The starting design is a nanobody directed at a DUF3253 domain-containing protein from Roseovarius sp.

Target sequence: MARYLWAMSVTRERIAEEVVRLCEARGPGKTVCPSEVARALEAGEAAWRALMPEVREVAVALAREGRIAVYRKGRVVSDPEAGGPIRLGLPRG

Starting nanobody: QVQLVESGGGSVQPGESLRLSCQASGRIEDLISMAWYRQAPGKQRELVARISTKGYINYGDSAWGRFTISRDNTRNTVYLQMTSLNVEDTAVYYCNGGYRKDPRKISYDDYWGRGTQVTVSS

Structure prediction before any mutation:
Amino acid sequence: MARYLWAMSVTRERIAEEVVRLCEARGPGKTVCPSEVARALEAGEAAWRALMPEVREVAVALAREGRIAVYRKGRVVSDPEAGGPIRLGLPRG
Amino acid sequence: QVQLVESGGGSVQPGESLRLSCQASGRIEDLISMAWYRQAPGKQRELVARISTKGYINYGDSAWGRFTISRDNTRNTVYLQMTSLNVEDTAVYYCNGGYRKDPRKISYDDYWGRGTQVTVSS
């Protein structure tokens, strides 16, 4: 199976599971870069870079559901759909 | 279509407490979260607290440690218990209902209440 088709088979559910797992493994008060999620799901640089837009989209959905939080410069982002660099972490609840 | 009605706002002195309520009605089965936002004059609207339908909670920077969000599923009502209020908490507090229209997309519809004024002054 082509690597492109293999990357296309990574589901939103699989991405969401990895986001949560990495945030939980990192622990409270600390954050994960979205690229760490992509690299955990795809081995080659071209493949994990291609996954980055979907990783960001899934992370924003999880944040809107409250399962994780999105941070920018150490502060909780009030509108996670706004552009710019983000980091992912456990909610401060 | 979801309607959100806030109540419980008012004027208090620094150090006092208030409890805000937001009751949801209409097609509430489509909601995935409810939240409180606030906007003070001249400032951007900011997240205060969010609670998902599964019970996950996220506090914004200004609320963490002082405010508590909770949900009564039987009344479709979300509360914000605010303690140790100070003048910087003066704002219009808005109820927000999050809804994901398409699970393949990140674009959500938001429902907003009309807001309830909280004023903290001596």

Residues are numbered sequentially along each chain, without an antibody scheme. Every structure and binding outcome here comes from computation, and none from measurement.

The nanobody gathers CDR1 and CDR3 around the end of a target helix, where its R100 forms a salt bridge with target E65 and its D110 forms another with target R64. CDR2 lies against target R64, G66, R67 and the tail from P91 to G93. Framework residues L47, D61 and W64 extend the interface across target S78, R75 and R92. Each trial changes the best design so far, called the parent.

Trial 1: What happens on swapping N to L at position 58?

Prediction: The variant scores far below the parent and is dropped. In CDR2, N58 rests against target P91 and hydrogen-bonds to the backbone of target R92. Leucine's side chain cannot make that bond, which may be why no reliable pose emerges.

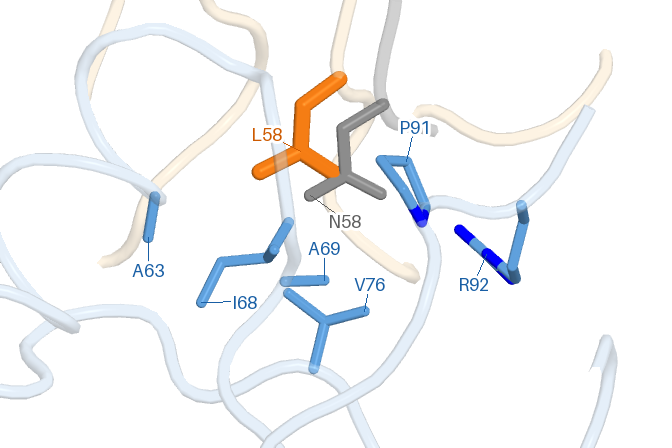
N to L at position 58 near target P91 and R92, with the old side chain gray, the new one orange and target residues blue. Throughout, dashed lines are the polar contacts of just the one model drawn; the description keeps to bonds found in a majority of the models.

Trial 2: How about S to K at position 52 with I to L at position 57?

Prediction: The modelled interaction gets much weaker, so the parent stays. Its S52 only grazes target E65, while I57 lies against target G93. Lysine might seem a natural partner for the glutamate, but the variant's placement is uncertain, and neither CDR2 swap can be blamed alone.

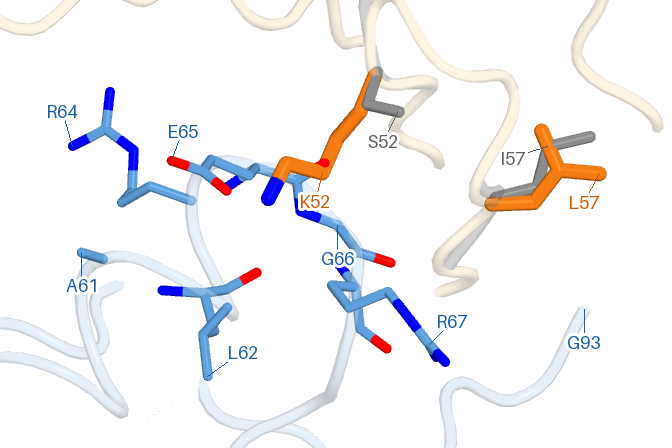
S to K at position 52 and I to L at position 57, overlaid on the parent's pose near target E65 and G93.

Trial 3: What follows from R to V at position 50 with I to L at position 57?

Prediction: This pair scores far below the parent and is discarded. Binder R50 leans on target R64 despite their like charges. Valine removes the repulsion but also the long reach, which may matter more. With position 57 changed too and no dependable pose, that remains a guess.

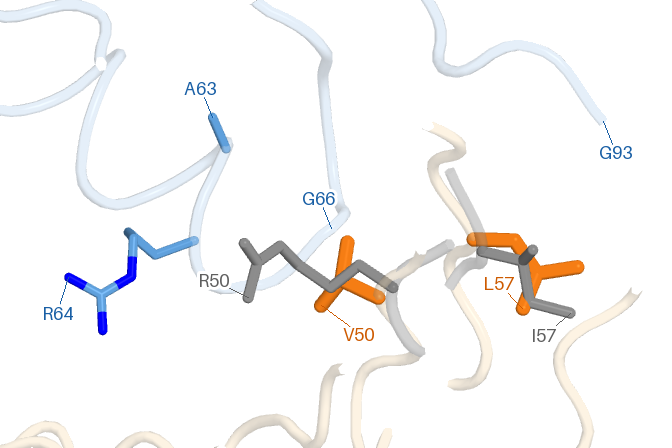
R to V at position 50 and I to L at position 57, with target R64, G66 and G93.

Trial 4: What comes of Y to W at position 56 with I to Q at position 57?

Prediction: A much weaker modelled interaction leaves the parent in place. Its Y56 sits against target G66 and R67 and hydrogen-bonds to the latter. Tryptophan is bulkier and lacks the hydroxyl, while glutamine puts a polar group by target G93. Either could explain why the variant has no clear placement.

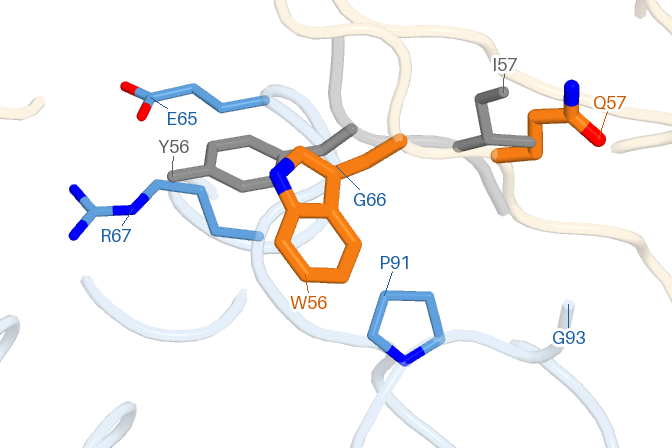
Y to W at position 56 and I to Q at position 57, beside target G66, R67 and G93.

Trial 5: How does R to T at position 50 fare with Y to F at position 59?

Prediction: It scores far below the parent and is set aside. Binder Y59 touches target G93 and bonds to target R92 backbone to backbone, as phenylalanine could too. Suspicion therefore falls on shortening R50, though the swaps are not separated and the pose is unreliable.

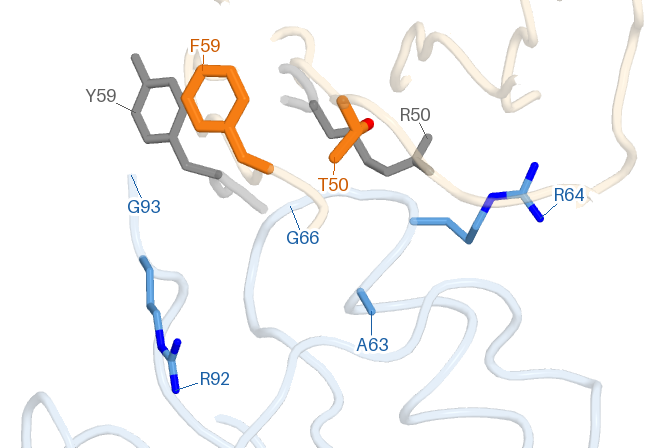
R to T at position 50 and Y to F at position 59, near target R64, R92 and G93.

Trial 6: What about D to N at position 30 with Y to F at position 108?

Prediction: The variant scores above the parent, and both swaps carry forward. Position 30, in CDR1, loses a negative charge but has no lasting target contact either way. In CDR3, the ring at 108 shifts from target A61 and R64 to R64 and E65. These contacts do not reveal which swap helps.

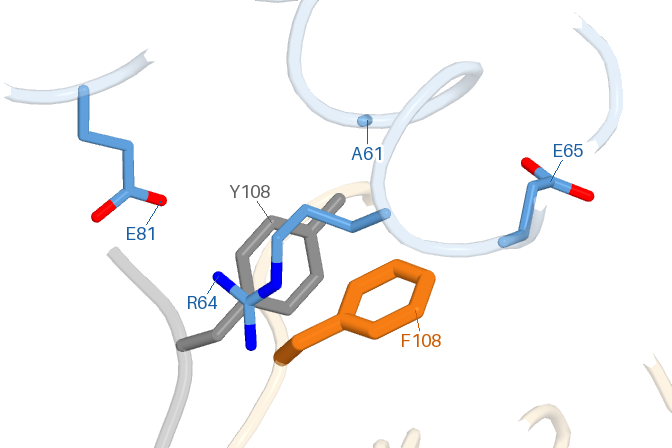
Y to F at position 108, alongside target A61, R64 and E65.

Trial 7: What does F to D at position 108 do?

Prediction: The modelled interaction gets much weaker, and F108 stays. Aspartate removes the ring lying against target R64 and E65 and brings a negative charge toward that glutamate. No trustworthy pose remains, suggesting that this spot needs a broad packing surface.

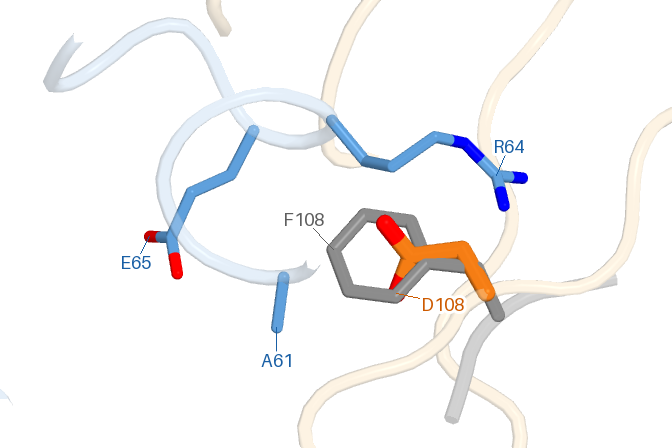
F to D at position 108, overlaid on the parent's pose beside target A61, R64 and E65.

Trial 8: What results from Y to R at position 56 with R to G at position 100?

Prediction: The design scores far below the parent and is not kept. Glycine cannot maintain the salt bridge from binder R100 to target E65, and arginine at 56 would face the like charge of target R67. Both are plausible costs, though the variant cannot be placed with confidence.

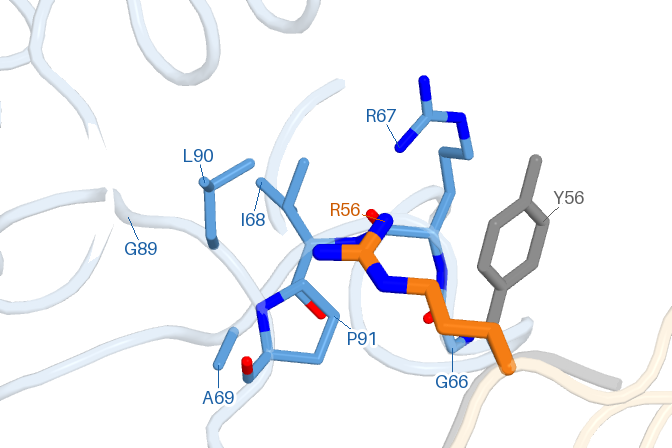
Y to R at position 56, laid onto the parent's pose near target G66 and R67.

Trial 9: How about S to T at position 52 with F to Y at position 108?

Prediction: The modelled interaction becomes much weaker, and the parent stands. Threonine adds a methyl group where S52 brushes target E65, and tyrosine restores the starting ring by target R64 and E65. Crowding at 52 is possible, but the contacts do not explain why such small changes leave the pose uncertain.

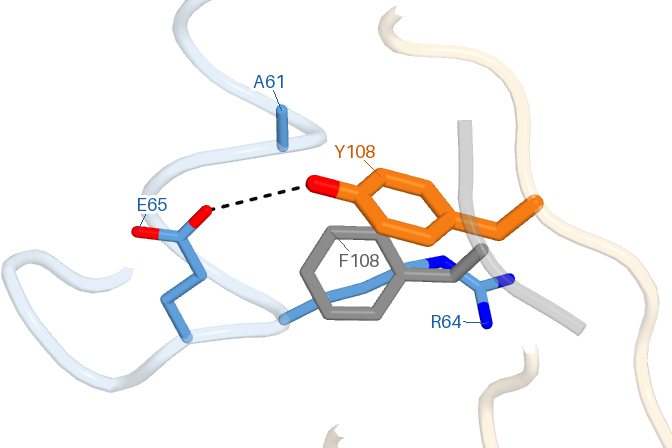
F to Y at position 108, with target A61, R64 and E65.

Trial 10: What is the effect of N to R at position 58?

Prediction: It scores far below the parent, so N58 remains. The variant has no convincing pose. Arginine can donate hydrogen bonds, but it is probably too long for the niche where asparagine meets target P91 and the R92 backbone.

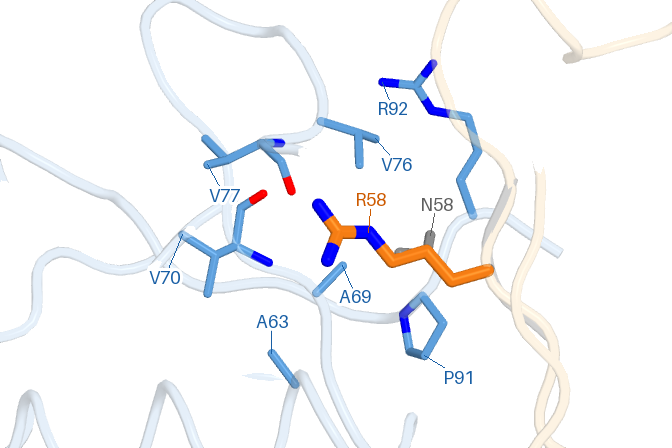
N to R at position 58, superimposed on the parent's pose near target A69, P91 and R92.

Trial 11: What happens with G to V at position 98?

Prediction: The modelled interaction gets stronger, making this variant the parent. Glycine at this CDR3 position has no steady contact, whereas valine presses against target R64, plausibly covering the nonpolar stretch of its side chain. The gain comes even though binder Y56 loses its hydrogen bond to target R67.

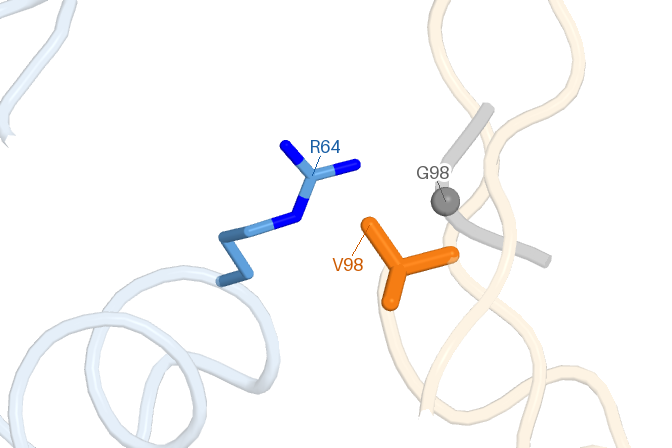
G to V at position 98, next to target R64.

Trial 12: How does N to I at position 58 fare?

Prediction: It scores below the parent and is dropped. Isoleucine keeps the contact with target P91 and adds G66 and A69, but gives up the hydrogen bond to R92. Binder Y59 also loses its hold on target R92 and G93, and binder W64 leaves R92. Loosening the tail apparently outweighs the new packing, including that of binder I106 against target V58.

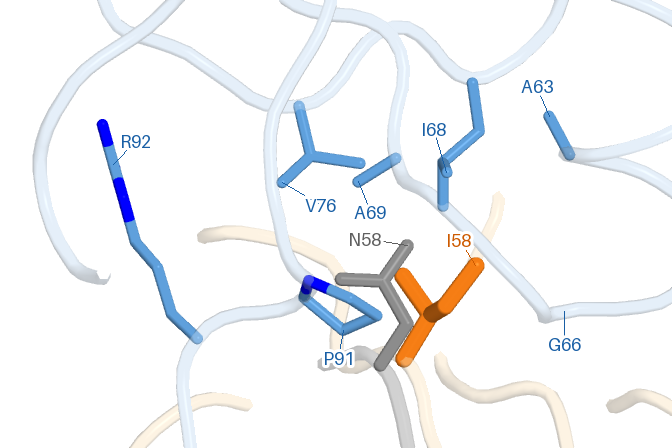
N to I at position 58, among target G66, A69, P91 and R92.

Trial 13: What follows from D to L at position 110?

Prediction: The modelled interaction gets weaker, so D110 is retained. Its salt bridge to target R64 gives way to a glancing touch from leucine. Binder Y56 regains its bond to target R67, and binder I106 picks up target V58 and A61, but these seem not to repay the lost charge pair.

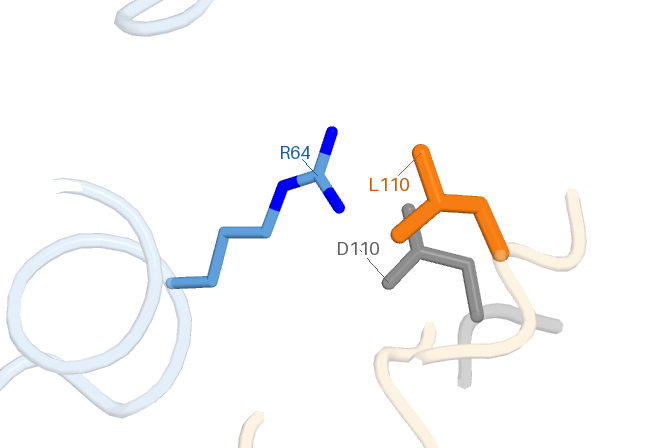
D to L at position 110, beside target R64.

Trial 14: What comes of R to Y at position 50 with S to R at position 52?

Prediction: The pair scores far below the parent and is discarded. In this parent, R50 hydrogen-bonds to the backbone of target R64 and rests against R64 and G66, while S52 skims target E65. A rigid ring and a long arginine may overcrowd this part of CDR2, though there is no reliable pose to confirm it.

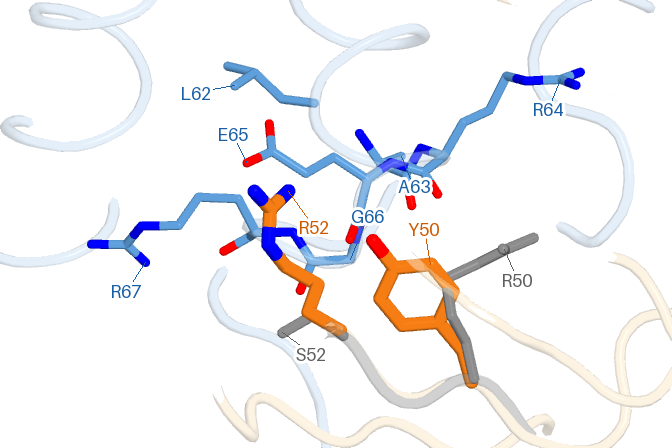
R to Y at position 50 and S to R at position 52, overlaid on the parent's pose near target R64, E65 and G66.

Trial 15: What about I to V at position 32 with F to Y at position 108?

Prediction: This variant scores above the parent and replaces it. In CDR1, the smaller valine still contacts target E65. Tyrosine keeps the ring's current packing against target A61 and E65 and adds a hydrogen bond to E65. That bond may help, but the swaps share the credit. Since tyrosine is acceptable here, threonine at 52 becomes the likelier problem in trial 9, although the parents differ.

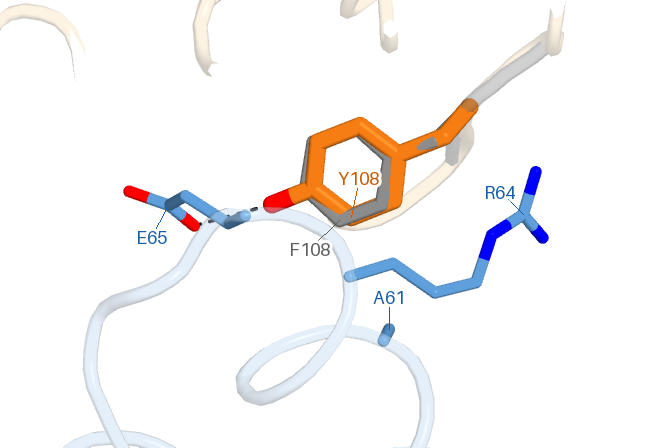
F to Y at position 108, near target A61, R64 and E65.

Trial 16: What results from S to R at position 33 with Y to L at position 108?

Prediction: The modelled interaction gets much weaker, and neither swap is kept. Binder S33 tucks against target E65 and hydrogen-bonds to the R64 backbone, a close fit that arginine probably cannot match. Leucine meanwhile removes the ring and hydroxyl at 108. Either could account for the lack of a credible pose.

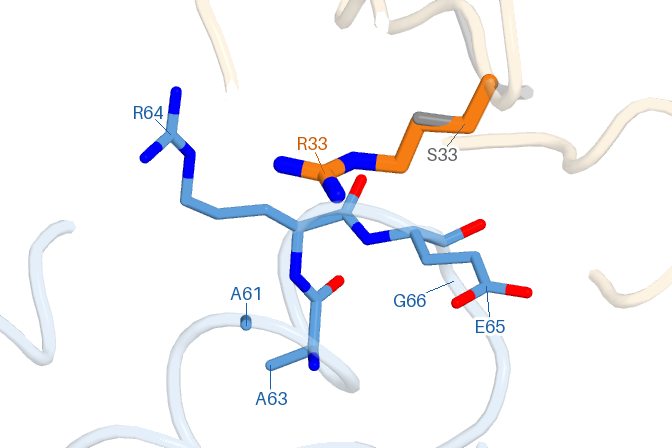
S to R at position 33, laid onto the parent's pose beside target R64 and E65.

The best design overall comes from trial 15. It carries N30, V32 and V98, with position 108 back at tyrosine. Its interface is confidently predicted and scores far above the starting one.

Final nanobody: QVQLVESGGGSVQPGESLRLSCQASGRIENLVSMAWYRQAPGKQRELVARISTKGYINYGDSAWGRFTISRDNTRNTVYLQMTSLNVEDTAVYYCNGVYRKDPRKISYDDYWGRGTQVTVSS

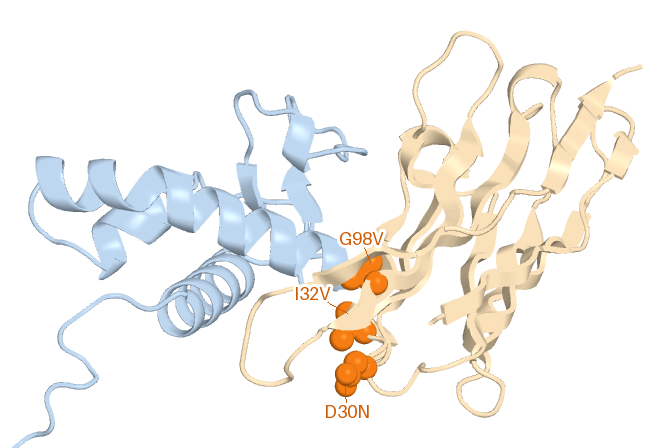
The whole final complex, with the target pale blue, the binder pale orange and the side chains that differ from the start as orange spheres.

The predictions favor a binder that holds both the target's helix end and its tail. Target R64 is best served by an acid at binder position 110 and a compact hydrophobic side chain at 98. Around target E65, the favored design offers a positive charge at 100, an aromatic ring at 108 and a small branched side chain at 32. At the tail, it uses the short amide of N58 and the backbone at 57 and 59 for hydrogen bonds, supported by framework D61 and W64.

The predictions also lean toward keeping binder R50, Y56 and the small serines at 33 and 52, though these are changed only in paired swaps. They argue most directly against a hydrophobic or long charged residue at 58, an acid at 108, and trading the salt bridge at 110 for a nonpolar side chain.